Mutating an antibody Fv against an X8 domain-containing protein

The target is an X8 domain-containing protein from Asteraceae: MESRSLSLCFFSFLIVCSIYVEGKEWCVAQTHVSEERLIQFMNDKCLYIDCRPITWGGSCYEPNTVQNHASYAIDLNFRVNGECDPSFATIAVTDPSFRSCVYP

The starting Fv, with VH and VL each numbered sequentially: VH: EVQLVQSGAEVKKPGSSVKVSCKASGGIFKQYIYSWVRQAPGQGLEWMGGIIPLYDTTNYAQKFQGRVTITADESTSTAYMELSSLRSEDTAVYYCARAEGIFSDPVLSWGQGTLVTVSS VL: NFMLTQPHSVSESPGKTVTISCTRSSGSIGDYVVYWYQQRPGSAPTTVIYRNNDRPSGVPDRFSGSIDSSSNSASLTISGLKTEDEADYYCQSDGDSTDPMVFGGGTKLTVL

This is the structural model for those sequences.
């Protein structure tokens, strides 16, 4: 990847921007945010995005905590709608997936 | 304000079934978890199972697996619990309970309860 | 699977303060949310505390909840006890298994 950057800078910044390899990012819940805020987020968004993985028997249901469920829902909303609200969420550059729970 | 209204008391014979209804008002019906909790005379609260109408997902306590069926009808905003193969120890008050969300939200609303008496 | 243990009964005089404990047998209680329900004789339960220390509309501020991680327990505290507070009180927490709504055994509060 990095070995190609010099040869591809020949054209324009549009081409240079397209060869810049950005690592995948996730959006996850912050710690120390009120559970009321996280629950409100899930209740509002899960009407429109598919939150089944954080419901009974889902791959992201356990641990059954507000923090765990909200963090997954935040990332799903980030993937679907491009939103990552810094008032309760943050960008992660390390894959937050764990066990059977795969963050999209 | 009362937002969950259950069907009336029932007297049943052993071996029969009972179906209790819970009509919900306020909010979007499918946006909530509806749980069924029973209480035998002089005893504590016991979760039987619940439904997430948004996904038509049910979850049953192992003690009741195979005897309980929980359903929901969005067109009437009504949840149902059916308990089959009734025994005298199933005599209890059956409550529906509505969470204020579709996940690990608290139960903020309870129905008035439905007494089911199972006697020979 | 886990259990929530409450004292069977507590009693206290009007105007005083009572605390009802709820101890979780496994898993850290601080990782989950605790709810408290009041049930007067012959009546349906009503929620008096949700999300550890939040009160639904209409519940007086003399009802409060707390979490103690060192004893792995939650507590319901009722200050300024009134005779109408005489009831059964249940704690409830979310489980990690197919048993998502686990109740404590209940505590009978007597106001003498």
């Amino acid at each position: 990847m990095e070995s190609r950057s010099l040869s591809l800078c020949f054209f324009s910044f549009l081409i240079v921007c397209s060869i810049y390899v950005e690592g995948k990012e996730w959006c996850v819940a912050q710690t120390h945010v009120s559970e009321e805020r996280l629950i409100q987020f899930m209740n509002d968004k899960c009407l429109y995005i598919d939150c089944r993985p954080i419901t009974w028997g889902g791959s992201c249901y356990e641990p059954n905590t507000v923090q765990n469920h909200a963090s997954y829902a935040i990332d799903l909303n980030f993937r679907v709608n491009g939103e990552c609200d810094p008032s309760f969420a943050t960008i992660a550059v390390t894959d937050p997936s764990f066990r059977s729970c795969v963050y999209p | 304000e009362v937002q969950l209204v259950q069907s009336g008391a029932e007297v049943k014979k052993p071996g029969s079934s009972v179906k209790v209804s819970c009509k919900a008002s306020g909010g979007i019906f499918k946006q909530y978890i509806y749980s069924w909790v029973r209480q035998a005379p002089g005893q504590g609260l016991e979760w039987m199972g619940g439904i997430i109408p948004l996904y038509d997902t049910t979850n049953y306590a192992q003690k009741f697996q195979g005897r309980v069926t929980i359903t929901a009808d969005e067109s009437t905003s009504t949840a149902y619990m059916e308990l089959s193969s009734l025994r005298s120890e199933d005599t209890a008050v059956y409550y529906c309970a509505r969470a204020e969300g579709i996940f690990s939200d608290p139960v903020l609303s309870w129905g008035q309860g439905t007494l089911v008496t199972v006697s020979s | 699977n886990f259990m929530l243990t409450q004292p069977h009964s507590v009693s206290e005089s009007p105007g005083k303060t009572v605390t009802i404990s709820c101890t979780r047998s496994s898993g850290s209680i601080g990782d989950y949310v605790v709810y408290w329900y009041q049930q007067r004789p012959g009546s349906a339960p009503t929620t008096v505390i949700y999300r550890n220390n939040d009160r639904p509309s209409g519940v007086p501020d003399r009802f409060s909840g707390s979490i103690d991680s060192s004893s792995n327990s939650a507590s319901l505290t009722i200050s300024g006890l009134k005779t109408e507070d005489e009831a059964d009180y249940y704690c409830q927490s979310d489980g990690d298994s197919t048993d998502p709504m686990v109740f404590g055994g209940g505590t009978k509060l007597t106001v003498l």

All structures and effects on binding here are predictions rather than measurements, and they may be mistaken.

With the first candidate, VH S104E, affinity for the target will probably stay about the same. Ser104 in CDR-H3 only grazes target Asn64, Thr65, Val66 and His69. The longer glutamate reaches target Ile39, while the backbone of VL Gly95 loses its hydrogen bond to target Asn64. Gain and loss may cancel, and the serine stays.

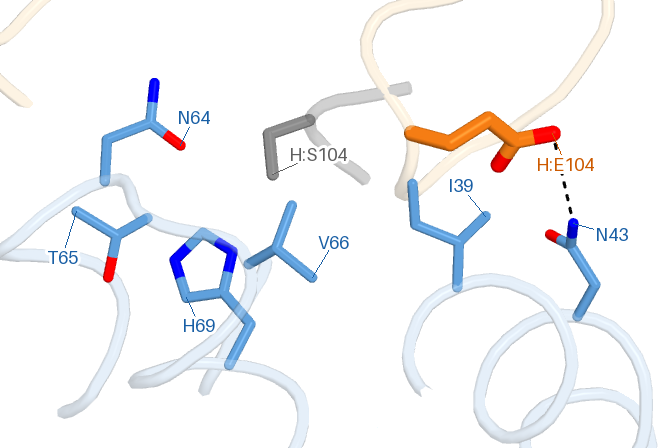
VH S104E, with the old side chain in gray, the new one in orange and target Ile39, Asn43, Asn64, Thr65, Val66 and His69 in blue. Each close-up shows one of several predicted models, with close polar atoms joined by dashes; the text goes by what most predictions agree on, which may be fewer bonds.

The predicted interface for VL D94T is about as good as that of the starting design. At this CDR-L3 position, aspartate and threonine alike only brush target Asn64, so there seems little to gain or lose in this pose. The mutation is not kept.

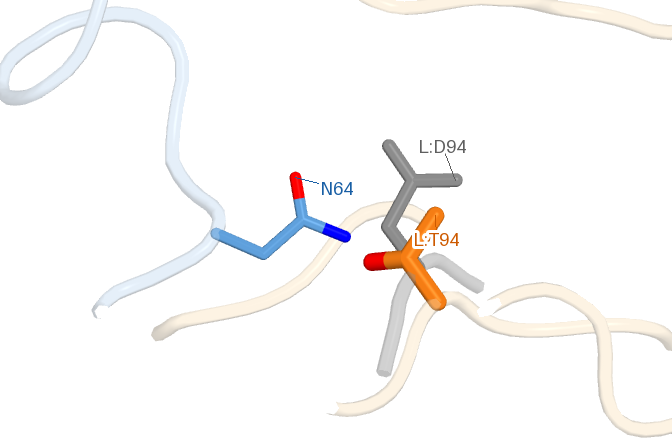
VL D94T beside target Asn64.

Under VL V33Q, the predicted affinity moves upward. Val33 in CDR-L1 scarcely reaches target Glu35 and Val66. Glutamine is longer and ends in an amide, which hydrogen-bonds to Glu35 and plausibly accounts for the gain. VH Thr57 also settles against target Trp56. This candidate becomes the best design so far.

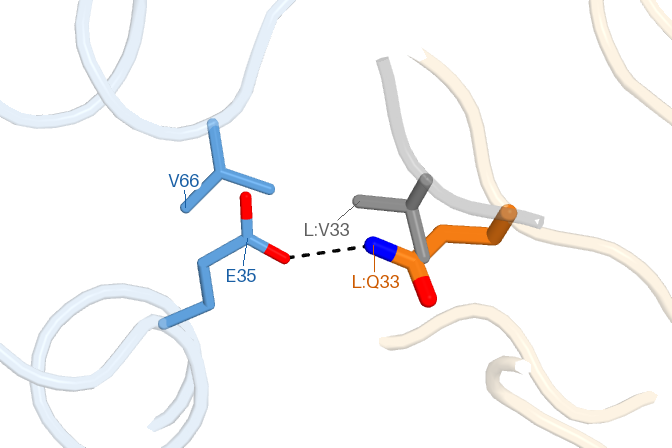
VL V33Q with target Glu35 and Val66.

Modeling suggests that with VH I33T + Y55T + D105S the binder roughly retains its affinity. In CDR-H1, Thr33 lies against target Trp56 as isoleucine did. In CDR-H2, Thr55 keeps contact with target Arg52 but gives up the rest of the tyrosine's packing and its hydrogen bonds to the backbone of target Cys46 and Cys51. In CDR-H3, Ser105 drops a faint contact with target Ile39. New packing of VH Glu100 on target Asn43, and of VH Ile102 on target Ile54 and Thr55, may compensate. These mutations are not carried forward.

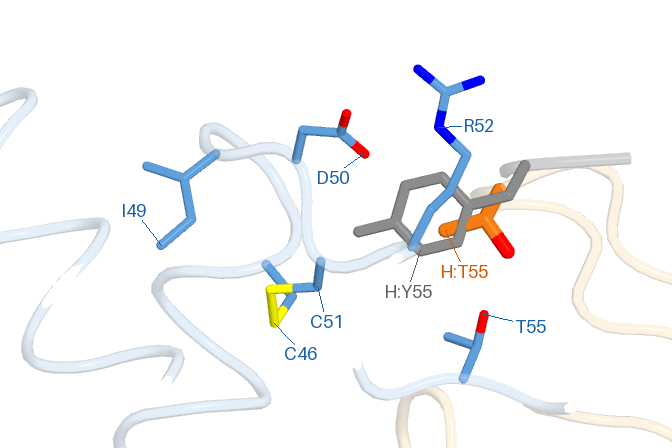
VH Y55T with target Cys46, Cys51, Arg52 and Thr55.

The predicted outcome of VH T57D + VH D105P + VL D54H is an improvement in binding. In CDR-H2, Thr57 rested against target Trp56, whereas Asp57 hydrogen-bonds to it, as suits a carboxylate near an indole NH. VH Pro105 trades the aspartate's faint touch on target Ile39 for packing against target Trp56 and Tyr61, aromatic partners that suit its nonpolar ring. His54 in CDR-L2 skims target Glu35, where aspartate had no lasting contact. The pose also shifts, and no single mutation can take the credit. All three join the best design so far.

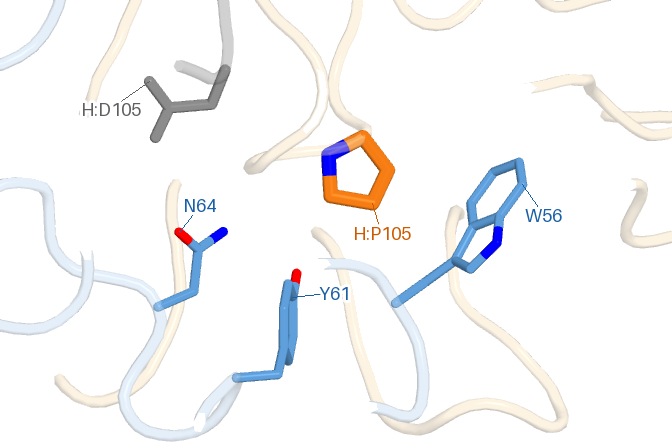
VH D105P with target Trp56, Tyr61 and Asn64, the old binder laid onto the new pose.

In the event of VH Q31H + VH Y55R + VL R51M, affinity is expected to fall sharply. His31 in CDR-H1 still lies against target Leu47 but lacks the glutamine's hydrogen bond to the backbone of target Asn43. VH Arg55 bonds to the target backbone at Ile49 instead of Cys51. Met51 in CDR-L2 touches target Glu36 and Ile39 but, being uncharged, cannot keep the arginine's salt bridge with target Glu35. Any of these could contribute, and the candidate is set aside.

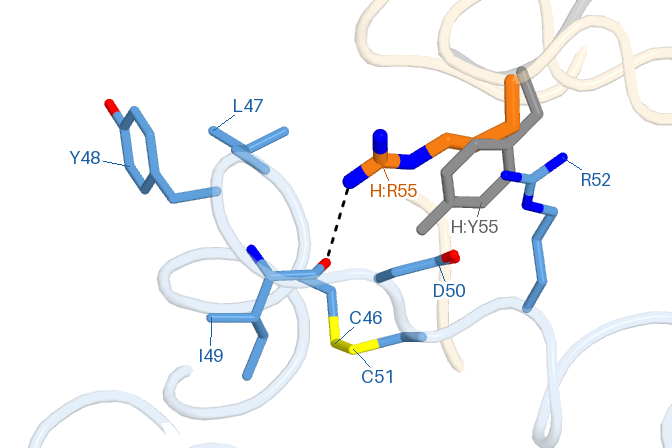
VH Y55R with the target stretch from Cys46 to Arg52.

The modeled interface for VL D94N is far worse than that of the best design so far. In the current pose, Asp94 hydrogen-bonds to target Tyr61 and Asn64, whereas asparagine bonds only to the Asn64 backbone. VH Pro105 also leaves Tyr61, and the VH Phe103 backbone loses its hydrogen bond to target His69. The position probably tolerated threonine earlier because the aspartate had yet to form its bonds. Asp94 stays.

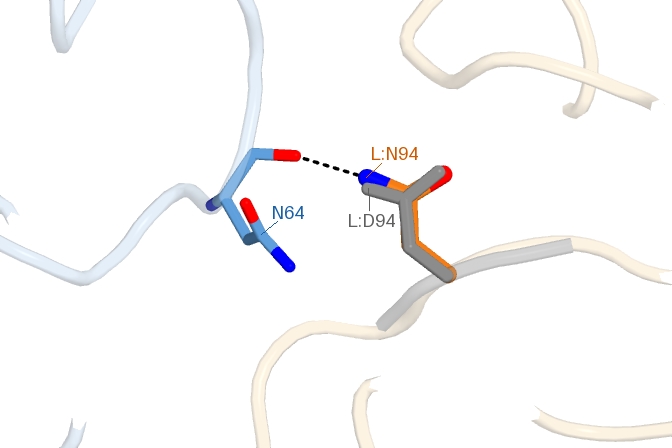
VL D94N with target Asn64, the old binder superimposed on the new pose.

Under VH I33M + VH Y55S + VL R51G, the computed affinity drops steeply. The original residues supplied, respectively, packing on target Trp56, contacts with target Cys51 and Arg52, and the salt bridge to target Glu35. The mutant cannot be placed reliably on the target, so there are no new contacts to explain the loss. It is discarded.

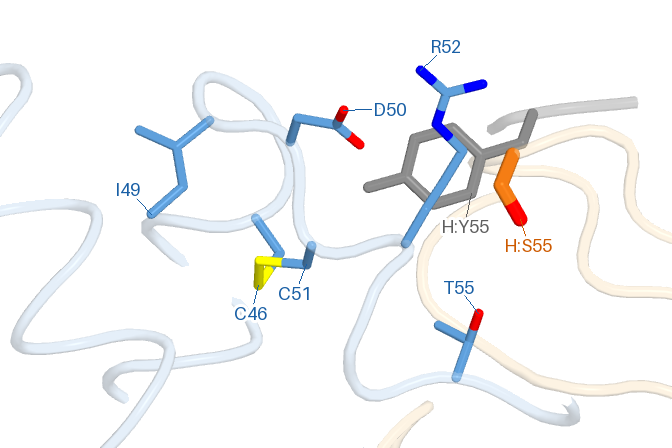
VH Y55S with target Cys46, Cys51, Arg52 and Thr55.

Modeling suggests that with VL R51Y the binder loses a great deal of affinity. Tyrosine preserves the packing against target Ile39, but the salt bridge with target Glu35 disappears and the pose shifts. Because this mutation comes alone, it suggests that packing cannot stand in for the positive charge here. Arg51 is retained.

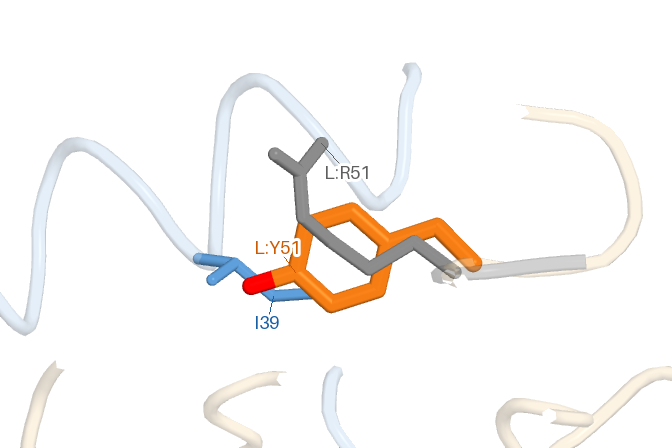
VL R51Y with target Ile39, the old binder laid onto the new pose.

The predicted outcome of VH I52W is a large loss in binding. Ile52 in CDR-H2 sits against both Thr55 and Trp56 of the target, while tryptophan keeps only Thr55. VH Asp57 also loses its hydrogen bond to Trp56, so the bulky ring may disturb the fit around that residue. The isoleucine stays.

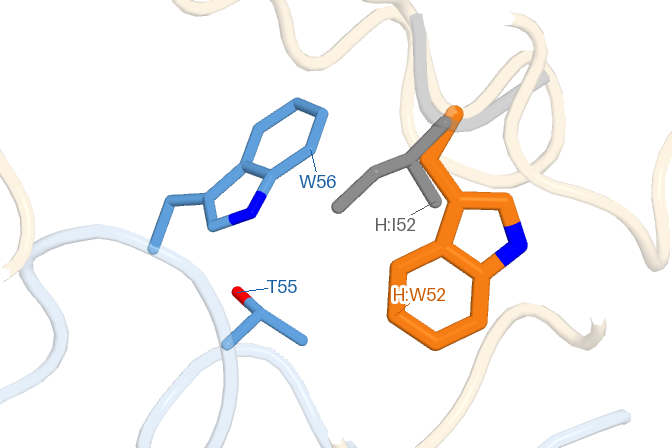
VH I52W with target Thr55 and Trp56.

With VH E100I + VL G30L + VL D94F, affinity is expected to decrease greatly. Ile100 in CDR-H3 loses the glutamate's backbone hydrogen bond to target Asn43, and Leu30 in CDR-L1 loses the glycine's slight contact with target Thr65. The ring of VL Phe94 cannot make the aspartate's hydrogen bonds to target Tyr61 and Asn64. That echoes VL D94N, although the three effects cannot be separated. None of the mutations is kept.

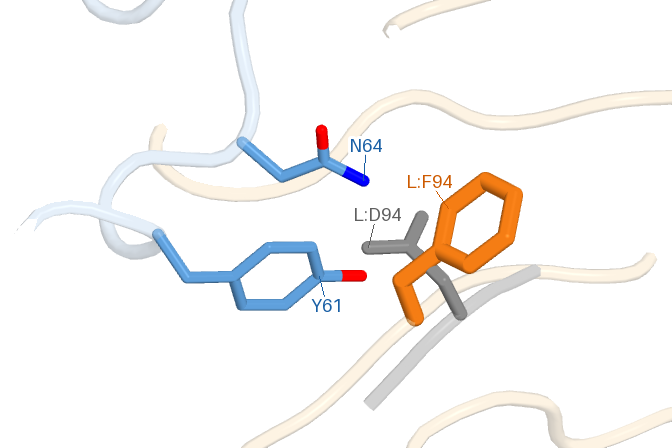
VL D94F with target Tyr61 and Asn64.

The computed interface for VH G101N is better than that of the best design so far. Gly101 in CDR-H3 grazes target Asn43, and asparagine adds only a light touch on target Ile39. VH Phe103 gains packing on target Cys46, while both it and VL Arg51 lose packing on Ile39. These contacts do not clearly explain the gain. The mutation is carried forward.

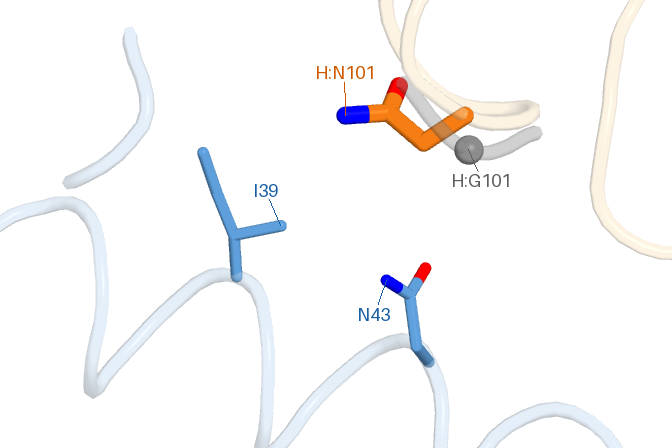
VH G101N with target Ile39 and Asn43.

Under VH A99G, the predicted affinity moves far downward. Neither residue makes lasting contact with the target from this CDR-H3 position, yet VH Phe103 loses its backbone bond to target His69 and VH Pro105 comes off target Tyr61. Flexible glycine may loosen the loop that presents them. Ala99 stays.

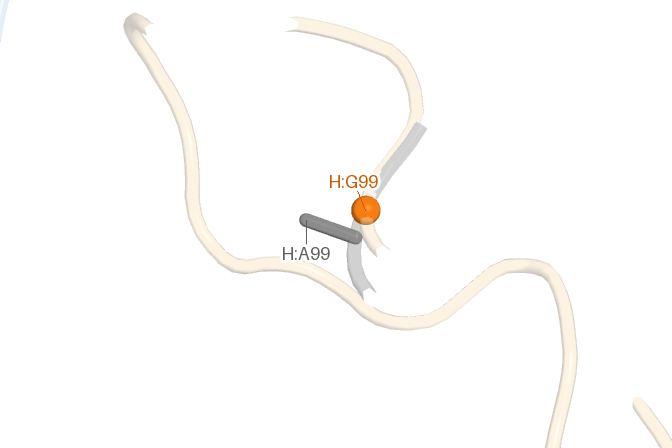
VH A99G, with no target residue near enough to draw.

Modeling suggests that with VH I52P the binder loses affinity. Proline gives up the isoleucine's packing against target Thr55 and Trp56, and the bond from VH Asp57 to Trp56 goes too. VH Trp47 and VH Tyr55 pick up contacts on this patch, apparently too little to compensate. The candidate is dropped.

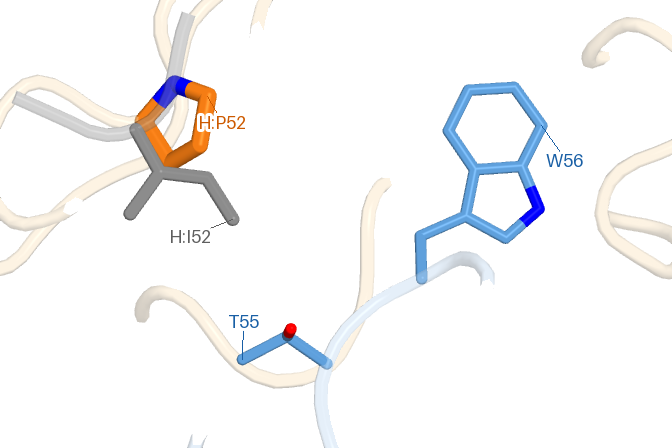
VH I52P with target Thr55 and Trp56.

The expected outcome of VH I102Q is much weaker binding. Ile102 in CDR-H3 rests against target Thr55, while polar glutamine only skims that residue and target Cys46. The VH Phe103 backbone again loses its bond to target His69. A branched nonpolar side chain seems to fit better, and Ile102 stays.

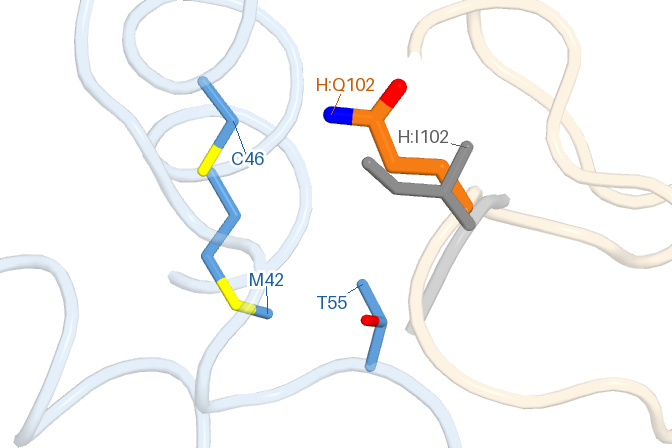
VH I102Q with target Met42, Cys46 and Thr55.

The best design overall carries VH T57D + G101N + D105P and VL V33Q + D54H, and is predicted to bind far better than the start: VH: EVQLVQSGAEVKKPGSSVKVSCKASGGIFKQYIYSWVRQAPGQGLEWMGGIIPLYDDTNYAQKFQGRVTITADESTSTAYMELSSLRSEDTAVYYCARAENIFSPPVLSWGQGTLVTVSS VL: NFMLTQPHSVSESPGKTVTISCTRSSGSIGDYQVYWYQQRPGSAPTTVIYRNNHRPSGVPDRFSGSIDSSSNSASLTISGLKTEDEADYYCQSDGDSTDPMVFGGGTKLTVL

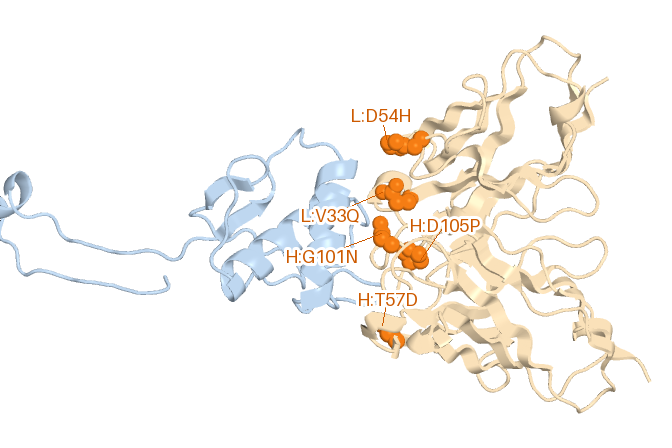
The final complex, with the target in pale blue, the binder in pale orange and the side chains that differ from the start as orange spheres.

The predictions favor a binder that surrounds target Thr55 and Trp56 with medium-sized nonpolar side chains: VH Ile33, Ile52, Ile102 and Pro105, along with VL Pro100. VH Asp57 adds a hydrogen bond to Trp56, though its benefit is not separated from that of Pro105 or VL His54. The aromatic VH Phe103 covers target Met42, Cys46 and Ile54, and its backbone bond to target His69 is missing in several of the poorest candidates. In the same loop, alanine at VH 99 and asparagine at VH 101 both fare better than glycine despite little direct contact.

From VL, the predictions favor polar partners: positively charged Arg51 for target Glu35, the carboxylate of Asp94 for target Tyr61 and Asn64, and the amide of Gln33, which bonds to the Asn64 backbone in the final design. They argue against removing the charge at VL 51 or, once its bonds have formed, at VL 94, and against tryptophan or proline at VH 52, glutamine at VH 102 and glycine at VH 99.